Scientist: How does a nanobody grip a site that mixes exposed strand backbone, charged side chains and a hydrophobic spot on a helix? That is the problem posed by the staphylococcal signal transduction protein TRAP.

The target sequence is: MLLSHKDLLYQIEEDGTAVTIYKNNDAKTYTAIEATGELAPHHFCVLNYIKVDMNHSETFEERILSRTAALNDVHGFISLRILRPLDPQNHYVVISLWDDRKSFEVWQDSKQPLNYHNQCHGVMDNDIVNSDLSYNIKFDTK

The starting nanobody, numbered sequentially rather than by an antibody scheme, is: QVQLVESGGGLVQAGGSLRLSCAASGSISSFNRVGWYRQAPGKQRELVAAIYGDGIIRYADSVKGRFTLSRDNAKNTVYLQMNSLKPEDTAVYYCNVSRNNSYWGQGTQVTVSS

Folding the sequences together gives this model.
Amino acid sequence: MLLSHKDLLYQIEEDGTAVTIYKNNDAKTYTAIEATGELAPHHFCVLNYIKVDMNHSETFEERILSRTAALNDVHGFISLRILRPLDPQNHYVVISLWDDRKSFEVWQDSKQPLNYHNQCHGVMDNDIVNSDLSYNIKFDTK
Amino acid sequence: QVQLVESGGGLVQAGGSLRLSCAASGSISSFNRVGWYRQAPGKQRELVAAIYGDGIIRYADSVKGRFTLSRDNAKNTVYLQMNSLKPEDTAVYYCNVSRNNSYWGQGTQVTVSS
């Protein structure tokens, strides 16, 4: 299934467990190690690019996959993909789809008052994840 | 759509072995992740072992070398062979299959006595 960014900057193609992300004709291939819900147009999409140390990729996956079930009950959450890069030097990509930007922001803000990020900090430890090289992209799907 | 039934749990002495089985009521040949989680009382559920769509098998550090995950696609069954069991392995073990939704078994209790 194809997902188009409104600026056509990103295209996401799924073929079984293989996922290809096109950015300005640059294609990168991934294995989806988590998939929940359908990727569909007319939603709010967050792409979280996470730079993981190659020597800690297994630890990163253990930690993130132990935490993903918490999203299934969140209001306005639609779908999730956790993407392992074929080239281990590339970023992991987490795709999350939301009803709208507000649903995502309500969820994001609810974690800050409850210090939820500190409880999940082990996933984003500096010896596992390089936060300076990690980033996210948000867009409406069309 | 996919029903998962676990078996093989029980009480075992430290150093012993158990083999968990998970029978699926539907095809498991194209899922993103097929494997096992566990949850001890008062702890968060954690991934134990999984097979992914690219054929990679991964284990939690705490079980590596002691547990072996395998799959029989013809029988739609996933196995977890647990050797050299320790009291800290005591938990409810859940079979998990991920594709468009997460499918979970009912859980099977594993208790390792010292």
């Amino acid at each position: 299934m194809l997902l188009s960014h409104k600026d056509l900057l990103y295209q996401i193609e799924e073929d079984g467990t293989a996922v290809t992300i096109y950015k300005n004709n640059d294609a990168k291939t991934y294995t989806a190690i988590e998939a929940t819900g359908e990727l569909a147009p007319h939603h709010f999409c967050v792409l979280n690019y996470i730079k993981v140390d190659m020597n800690h990729s297994e630890t990163f996956e253990e930690r993130i996959l132990s935490r993903t079930a918490a999203l299934n009950d969140v209001h306005g959450f639609i779908s999730l993909r956790i993407l392992r890069p074929l080239d281990p030097q590339n970023h992991y990509v987490v795709i999350s789809l939301w009803d709208d930007r507000k649903s995502f922001e309500v969820w994001q803000d609810s974690k800050q008052p409850l210090n939820y990020h500190n409880q999940c900090h082990g996933v984003m430890d500096n010896d596992i994840v390089n936060s300076d090289l990690s980033y996210n992209i948000k867009f409406d799907t069309k | 759509q996919v029903q998962l039934v676990e078996s093989g749990g029980g009480l075992v002495q430290a150093g012993g072995s158990l083999r968990l089985s998970c029978a699926a009521s539907g095809s498991i040949s194209s899922f993103n992740r097929v494997g096992w989680y566990r949850q001890a009382p008062g702890k968060q559920r954690e991934l134990v072992a999984a097979i992914y769509g690219d054929g990679i098998i991964r284990y939690a550090d705490s079980v590596k070398g002691r547990f072996t995950l395998s799959r029989d696609n013809a029988k739609n069954t996933v196995y977890l062979q647990m050797n050299s069991l320790k009291p800290e392995d005591t938990a409810v073990y859940y079979c998990n299959v991920s594709r468009n939704n997460s499918y979970w078994g009912q859980g099977t209790q594993v208790t390792v006595s010292s």

Colleague: Every structure and binding outcome here is computed, not measured. At the start, CDR1 and CDR3 meet the target's strand around E34, while CDR2 and the framework cover the helix carrying E58, E61 and L65. Each mutant is compared with the parent sequence, the best design so far.

Scientist: Take Y59N in CDR2. The tyrosine's backbone hydrogen-bonds to target E58.

Colleague: It ranks better and is carried forward. N59 has no steady target contact, and binder S98 loses a hydrogen bond to target E34, so the contacts don't explain the gain.

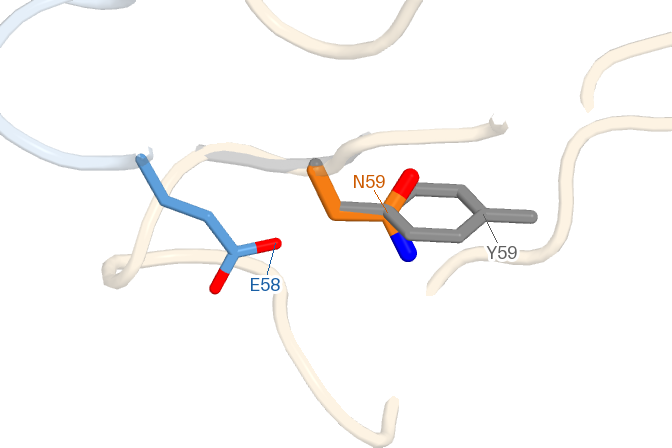
Y59N beside target E58, with the old side chain gray, the new one orange and target residues blue. In every panel, a dashed line is a polar contact in that particular model; the text counts only contacts that most of the models share.

Scientist: What about S30E, F31I and S98I together? S30 and F31 graze target T17, while S98 rests against target E34 and bonds to the backbone of A35.

Colleague: That mutant ranks far lower, with no reliable pose. Removing a polar group beside the target's strand may hurt, but no single substitution can be blamed.

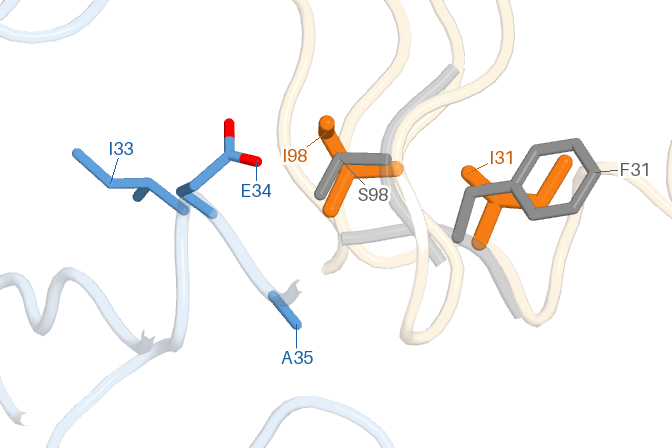
S98I and F31I laid onto the parent's pose, with target I33, E34 and A35.

Scientist: I56 in CDR2 leans on target R84. Does I56L matter?

Colleague: It is predicted to weaken binding. Leucine hardly reaches R84, and binder D54 loses its hydrogen bond to target T31. Isoleucine's branching near the backbone probably fits better.

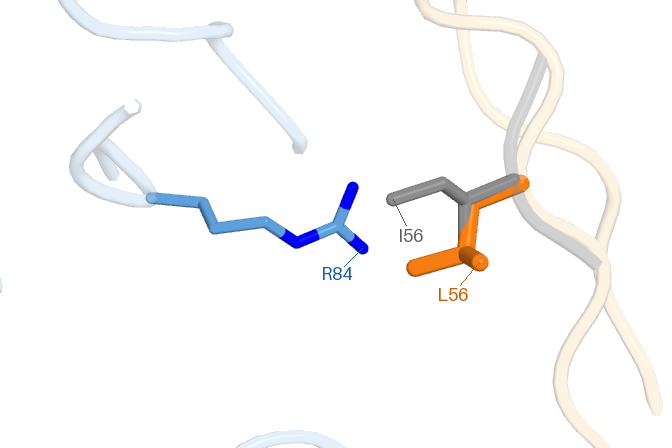
I56L beside target R84.

Scientist: Next, N32Y, R33F and S102D. N32 and R33 bond to the target's backbone at A32 and I33, and R33 also pairs with E34 and covers L65. S102 brushes target E34 and T36.

Colleague: The mutant ranks far worse and docks differently. Y32 lies against target H5, Y135 and I137, while F33 and D102 meet target K6. Losing CDR1's polar links plausibly releases the original pose, though the substitutions aren't separated.

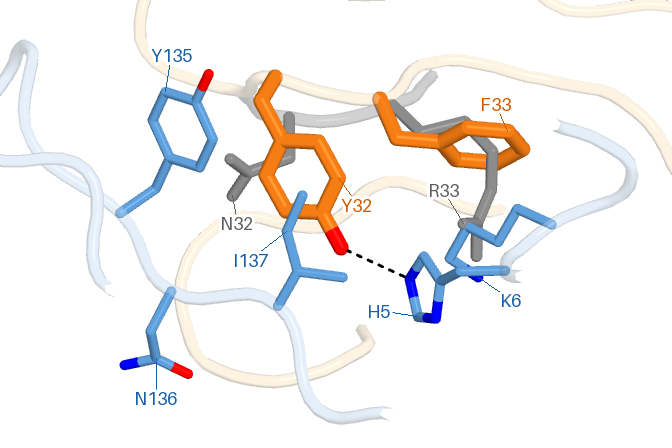
N32Y and R33F with the old binder laid onto the new pose, near target H5, K6, Y135 and I137.

Scientist: And R58Y? This CDR2 arginine bonds to target S57, lies along E58 and forms a salt bridge with E61, but sits near the positive R84.

Colleague: By the model, it is much less likely to bind, and no convincing pose emerges. Pairing with the acidic helix seems to outweigh any repulsion from R84.

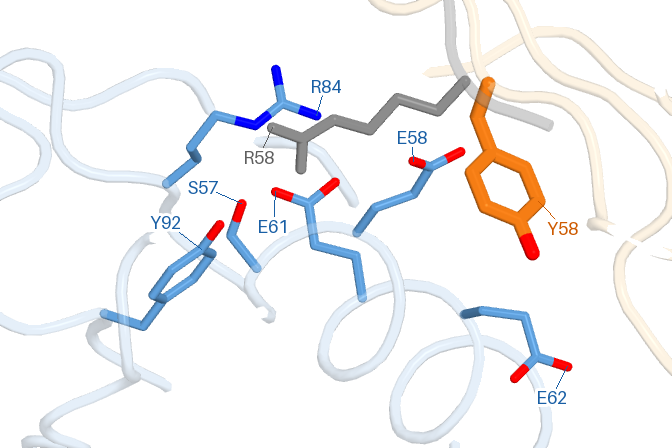
R58Y among target S57, E58, E61 and R84.

Scientist: N100 in CDR3 makes backbone-to-backbone hydrogen bonds with target A35 and G37. What does N100Y do?

Colleague: It is predicted to be strongly deleterious. The ring contacts target A35 and R81, but the G37 bond goes, and binder R33, Y37 and L47 lose their hold on target L65. Accommodating the ring may pull the nanobody off the helix.

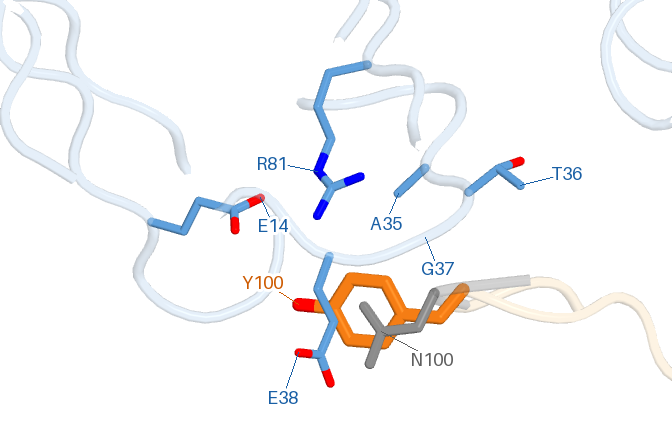
N100Y near target A35, G37 and R81.

Scientist: And N101Y? That asparagine only skims target A35, T36, G37 and N72.

Colleague: It ranks far lower. Tyrosine merely grazes A35. Binder S98 regains its bond to target E34, but N100 loses its backbone bond to target A35, suggesting that the bulk disturbs the loop.

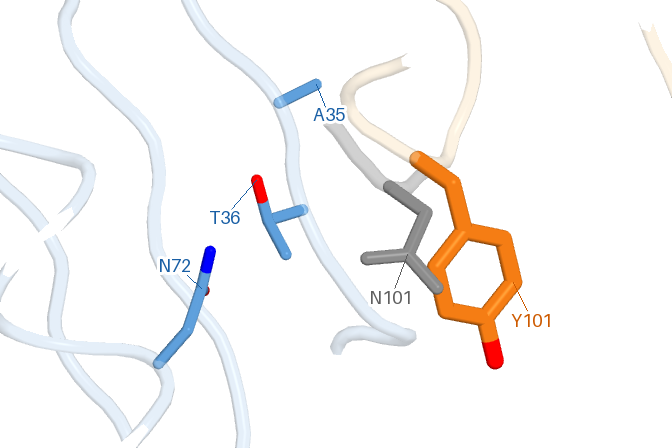
N101Y near target A35, T36 and N72.

Scientist: G53 in CDR2 lightly touches target T17. How does G53K fare?

Colleague: Far worse in the ranking, with no dependable pose. A long, charged side chain probably can't be accommodated so near the target's loop.

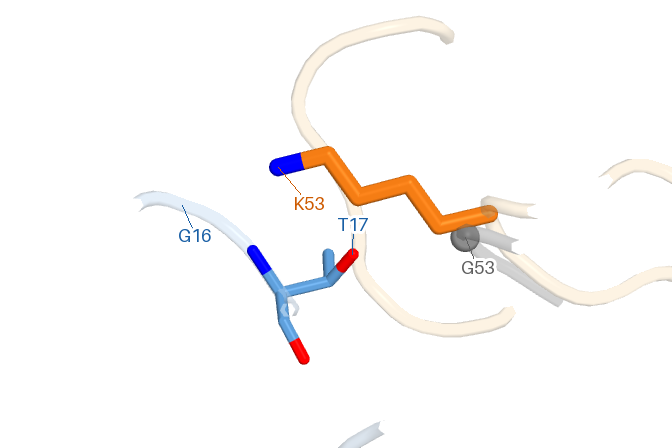
G53K laid onto the parent's pose, with target G16 and T17.

Scientist: Consider S98K, where the serine sits against target E34 and bonds to the backbone of A35.

Colleague: It is predicted to weaken binding. Lysine keeps those contacts and adds a salt bridge to E34 and a hydrogen bond to target T36. However, binder R33 loses target I33, E34 and L65. The lysine appears to compete for the glutamate, displacing a more useful residue.

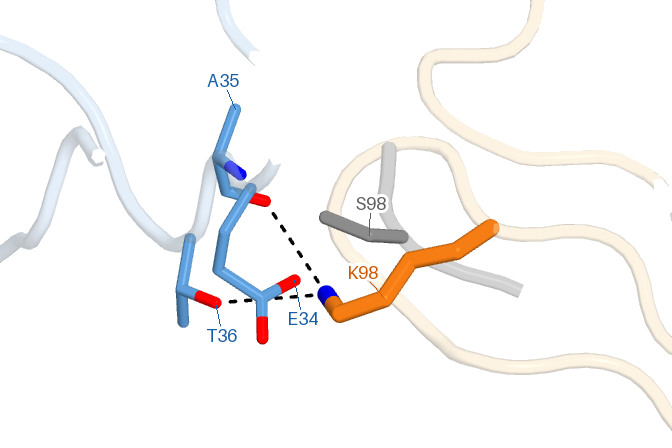
S98K beside target E34, A35 and T36.

Scientist: What of F31D alone? The phenylalanine just brushes target T17.

Colleague: It ranks worse, and the pose changes. D31 finds no lasting partner. The ring may help shape CDR1, but the contacts don't settle that.

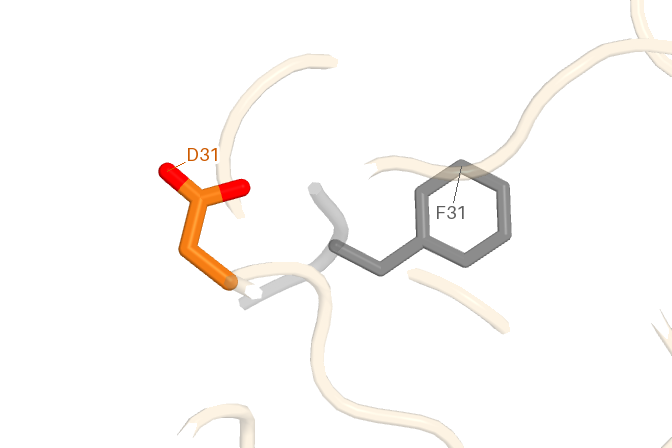
F31D with the old binder laid onto the new pose, and no target residue close enough to draw.

Scientist: D54 in CDR2 nestles against target T31, hydrogen-bonds to it and forms a salt bridge with R84. What happens with D54Y?

Colleague: The model finds binding much less likely and offers no credible pose. Tyrosine removes the charge and adds bulk, and either could be responsible.

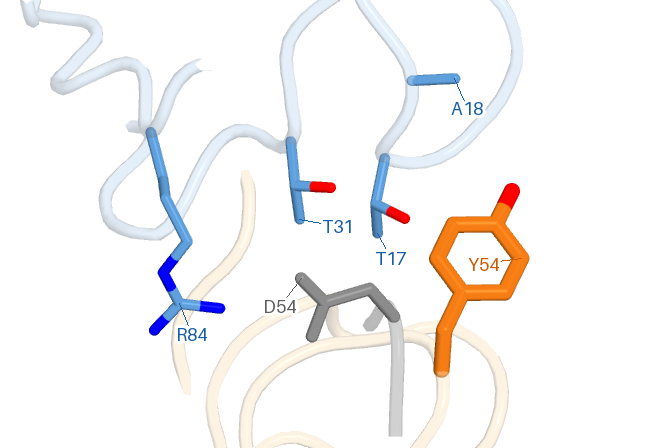
D54Y laid onto the parent's pose, with target T17, T31 and R84.

Scientist: Now R58S, replacing the arginine that engages target S57, E58 and E61.

Colleague: It ranks far lower. Serine retains only contact with E58, and binder S98 loses its bond to target A35. Both a large and a small neutral replacement fare badly, which points to the arginine's charge and reach.

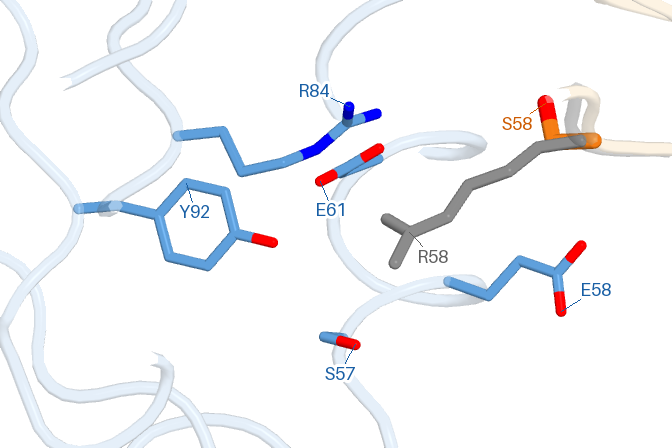
R58S among target S57, E58, E61 and R84.

Scientist: How about N100F, at the position paired with the backbone of target A35 and G37?

Colleague: It is predicted to weaken binding greatly. Both backbone bonds survive, the ring meets target A35 and R81, and binder R99 reaches target G16. Yet binder R33, Y37 and L47 again let go of target L65. That implicates the ring itself, rather than tyrosine's hydroxyl.

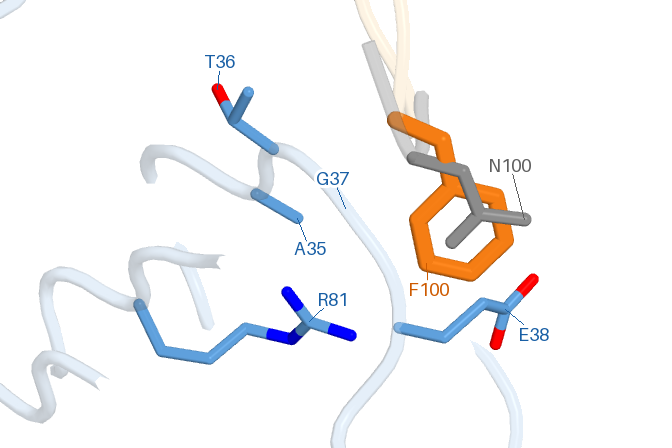
N100F near target A35, G37 and R81.

Scientist: Suppose we combine N32F, N100L and N101L. N32 bonds to target A32, N100 pairs with the target's backbone, and N101 makes glancing contacts nearby.

Colleague: The combination ranks far worse. F32 spreads over target T17 and A32 through A35, but without the hydrogen bond. L100 loses its backbone pairing, L101 holds nothing steadily, and binder R33 and Y37 release target L65. Added hydrophobic surface seems a poor substitute for these bonds, whichever change matters most.

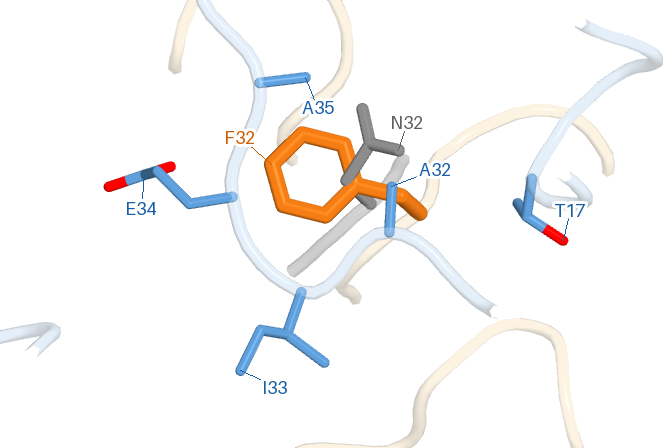
N32F against target T17 and A32 through A35.

Scientist: And N101S, given the asparagine's faint contact with target A35, T36, G37 and N72?

Colleague: It is predicted to be neutral, so the parent sequence stays. Serine skims A35 and T36, while binder A60 and D61 pick up target E62. The amide looks dispensable when its replacement is small.

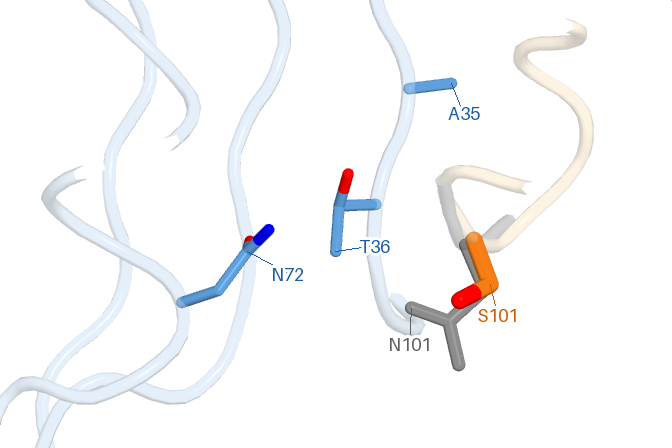
N101S near target A35, T36 and N72.

Scientist: What does S98N do to the serine's contacts with target E34 and A35?

Colleague: It is predicted to strengthen binding and joins the parent sequence. Asparagine preserves both contacts and adds a hydrogen bond to E34, apparently without displacing binder R33 as lysine does. Binder A60 and D61 also gain contacts with target E62, and D61 bonds to target T59.

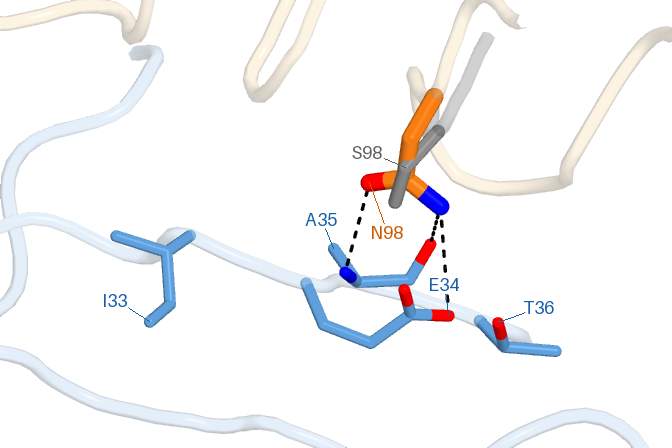
S98N beside target E34, A35 and T36.

Scientist: Then Y52F, G53S and N100G together? Y52 lies against target I33, L65 and R84, G53 grazes target T17 and T31, and N100 pairs with the target's backbone.

Colleague: This mutant ranks higher, and all three substitutions are kept. F52 preserves the packing, S53 settles against T17 and hydrogen-bonds to it, and G100 keeps the backbone bonds to target A35 and G37. The serine's new bond may help, but the credit can't be divided.

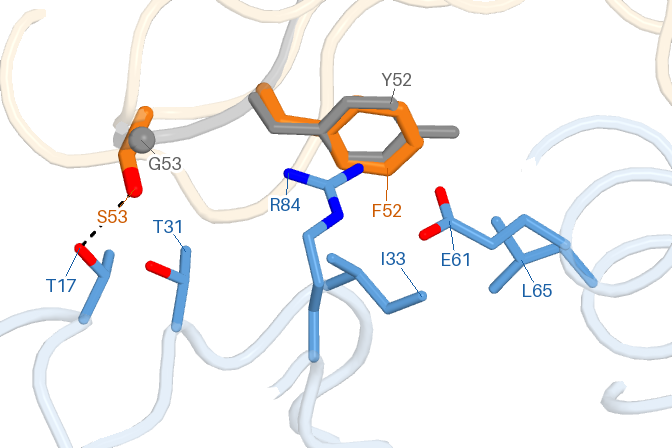
Y52F and G53S among target T17, I33, L65 and R84.

Scientist: What about D54L, at the aspartate linking target T31 and R84?

Colleague: It is predicted to be highly deleterious, with no trustworthy pose. Leucine is much closer to aspartate in size than tyrosine is, so losing the carboxylate is the likelier common cause.

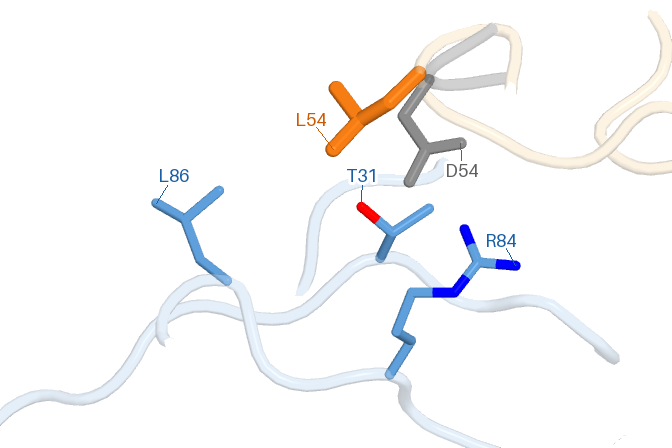
D54L laid onto the parent's pose, with target T31, R84 and L86.

Scientist: Which design comes out on top?

Colleague: The one carrying Y52F, G53S, Y59N, S98N and N100G. It ranks far better than the start, with a confidently predicted interface.

Its sequence is: QVQLVESGGGLVQAGGSLRLSCAASGSISSFNRVGWYRQAPGKQRELVAAIFSDGIIRNADSVKGRFTLSRDNAKNTVYLQMNSLKPEDTAVYYCNVNRGNSYWGQGTQVTVSS

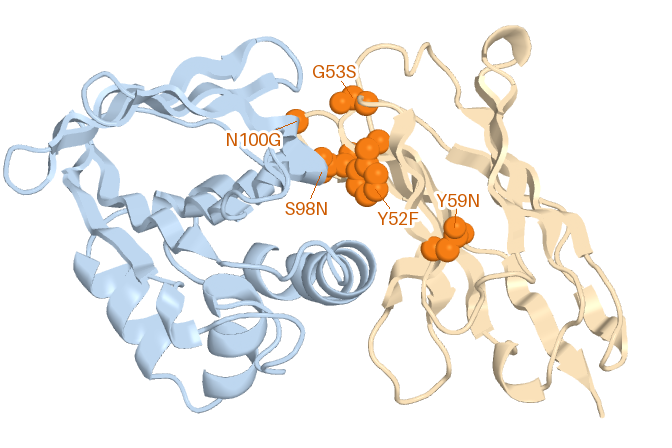
The final complex, with the target pale blue, the binder pale orange and side chains that differ from the start as orange spheres.

Scientist: So what does this target want from a binder?

Colleague: The predictions favor matched charges: binder D54 against target R84, R58 against target E61, and R33 against target E34. They favor hydrogen bonds along the target's strand from binder N32, R33, a neutral amide at 98 and the backbone at 100. Target L65 should stay covered by binder R33, Y37, L47 and an aromatic ring at 52, with isoleucine at 56 resting on target R84. Small residues suit binder positions 53, 100 and 101, and asparagine is preferred over tyrosine at 59 for unclear reasons.

They disfavor removing the charges at binder positions 54 and 58, lysine at 53 or 98, aspartate at 31, and rings at 100 or 101. Here, extra local contacts are predicted to be a poor trade when they cost the hold on target L65.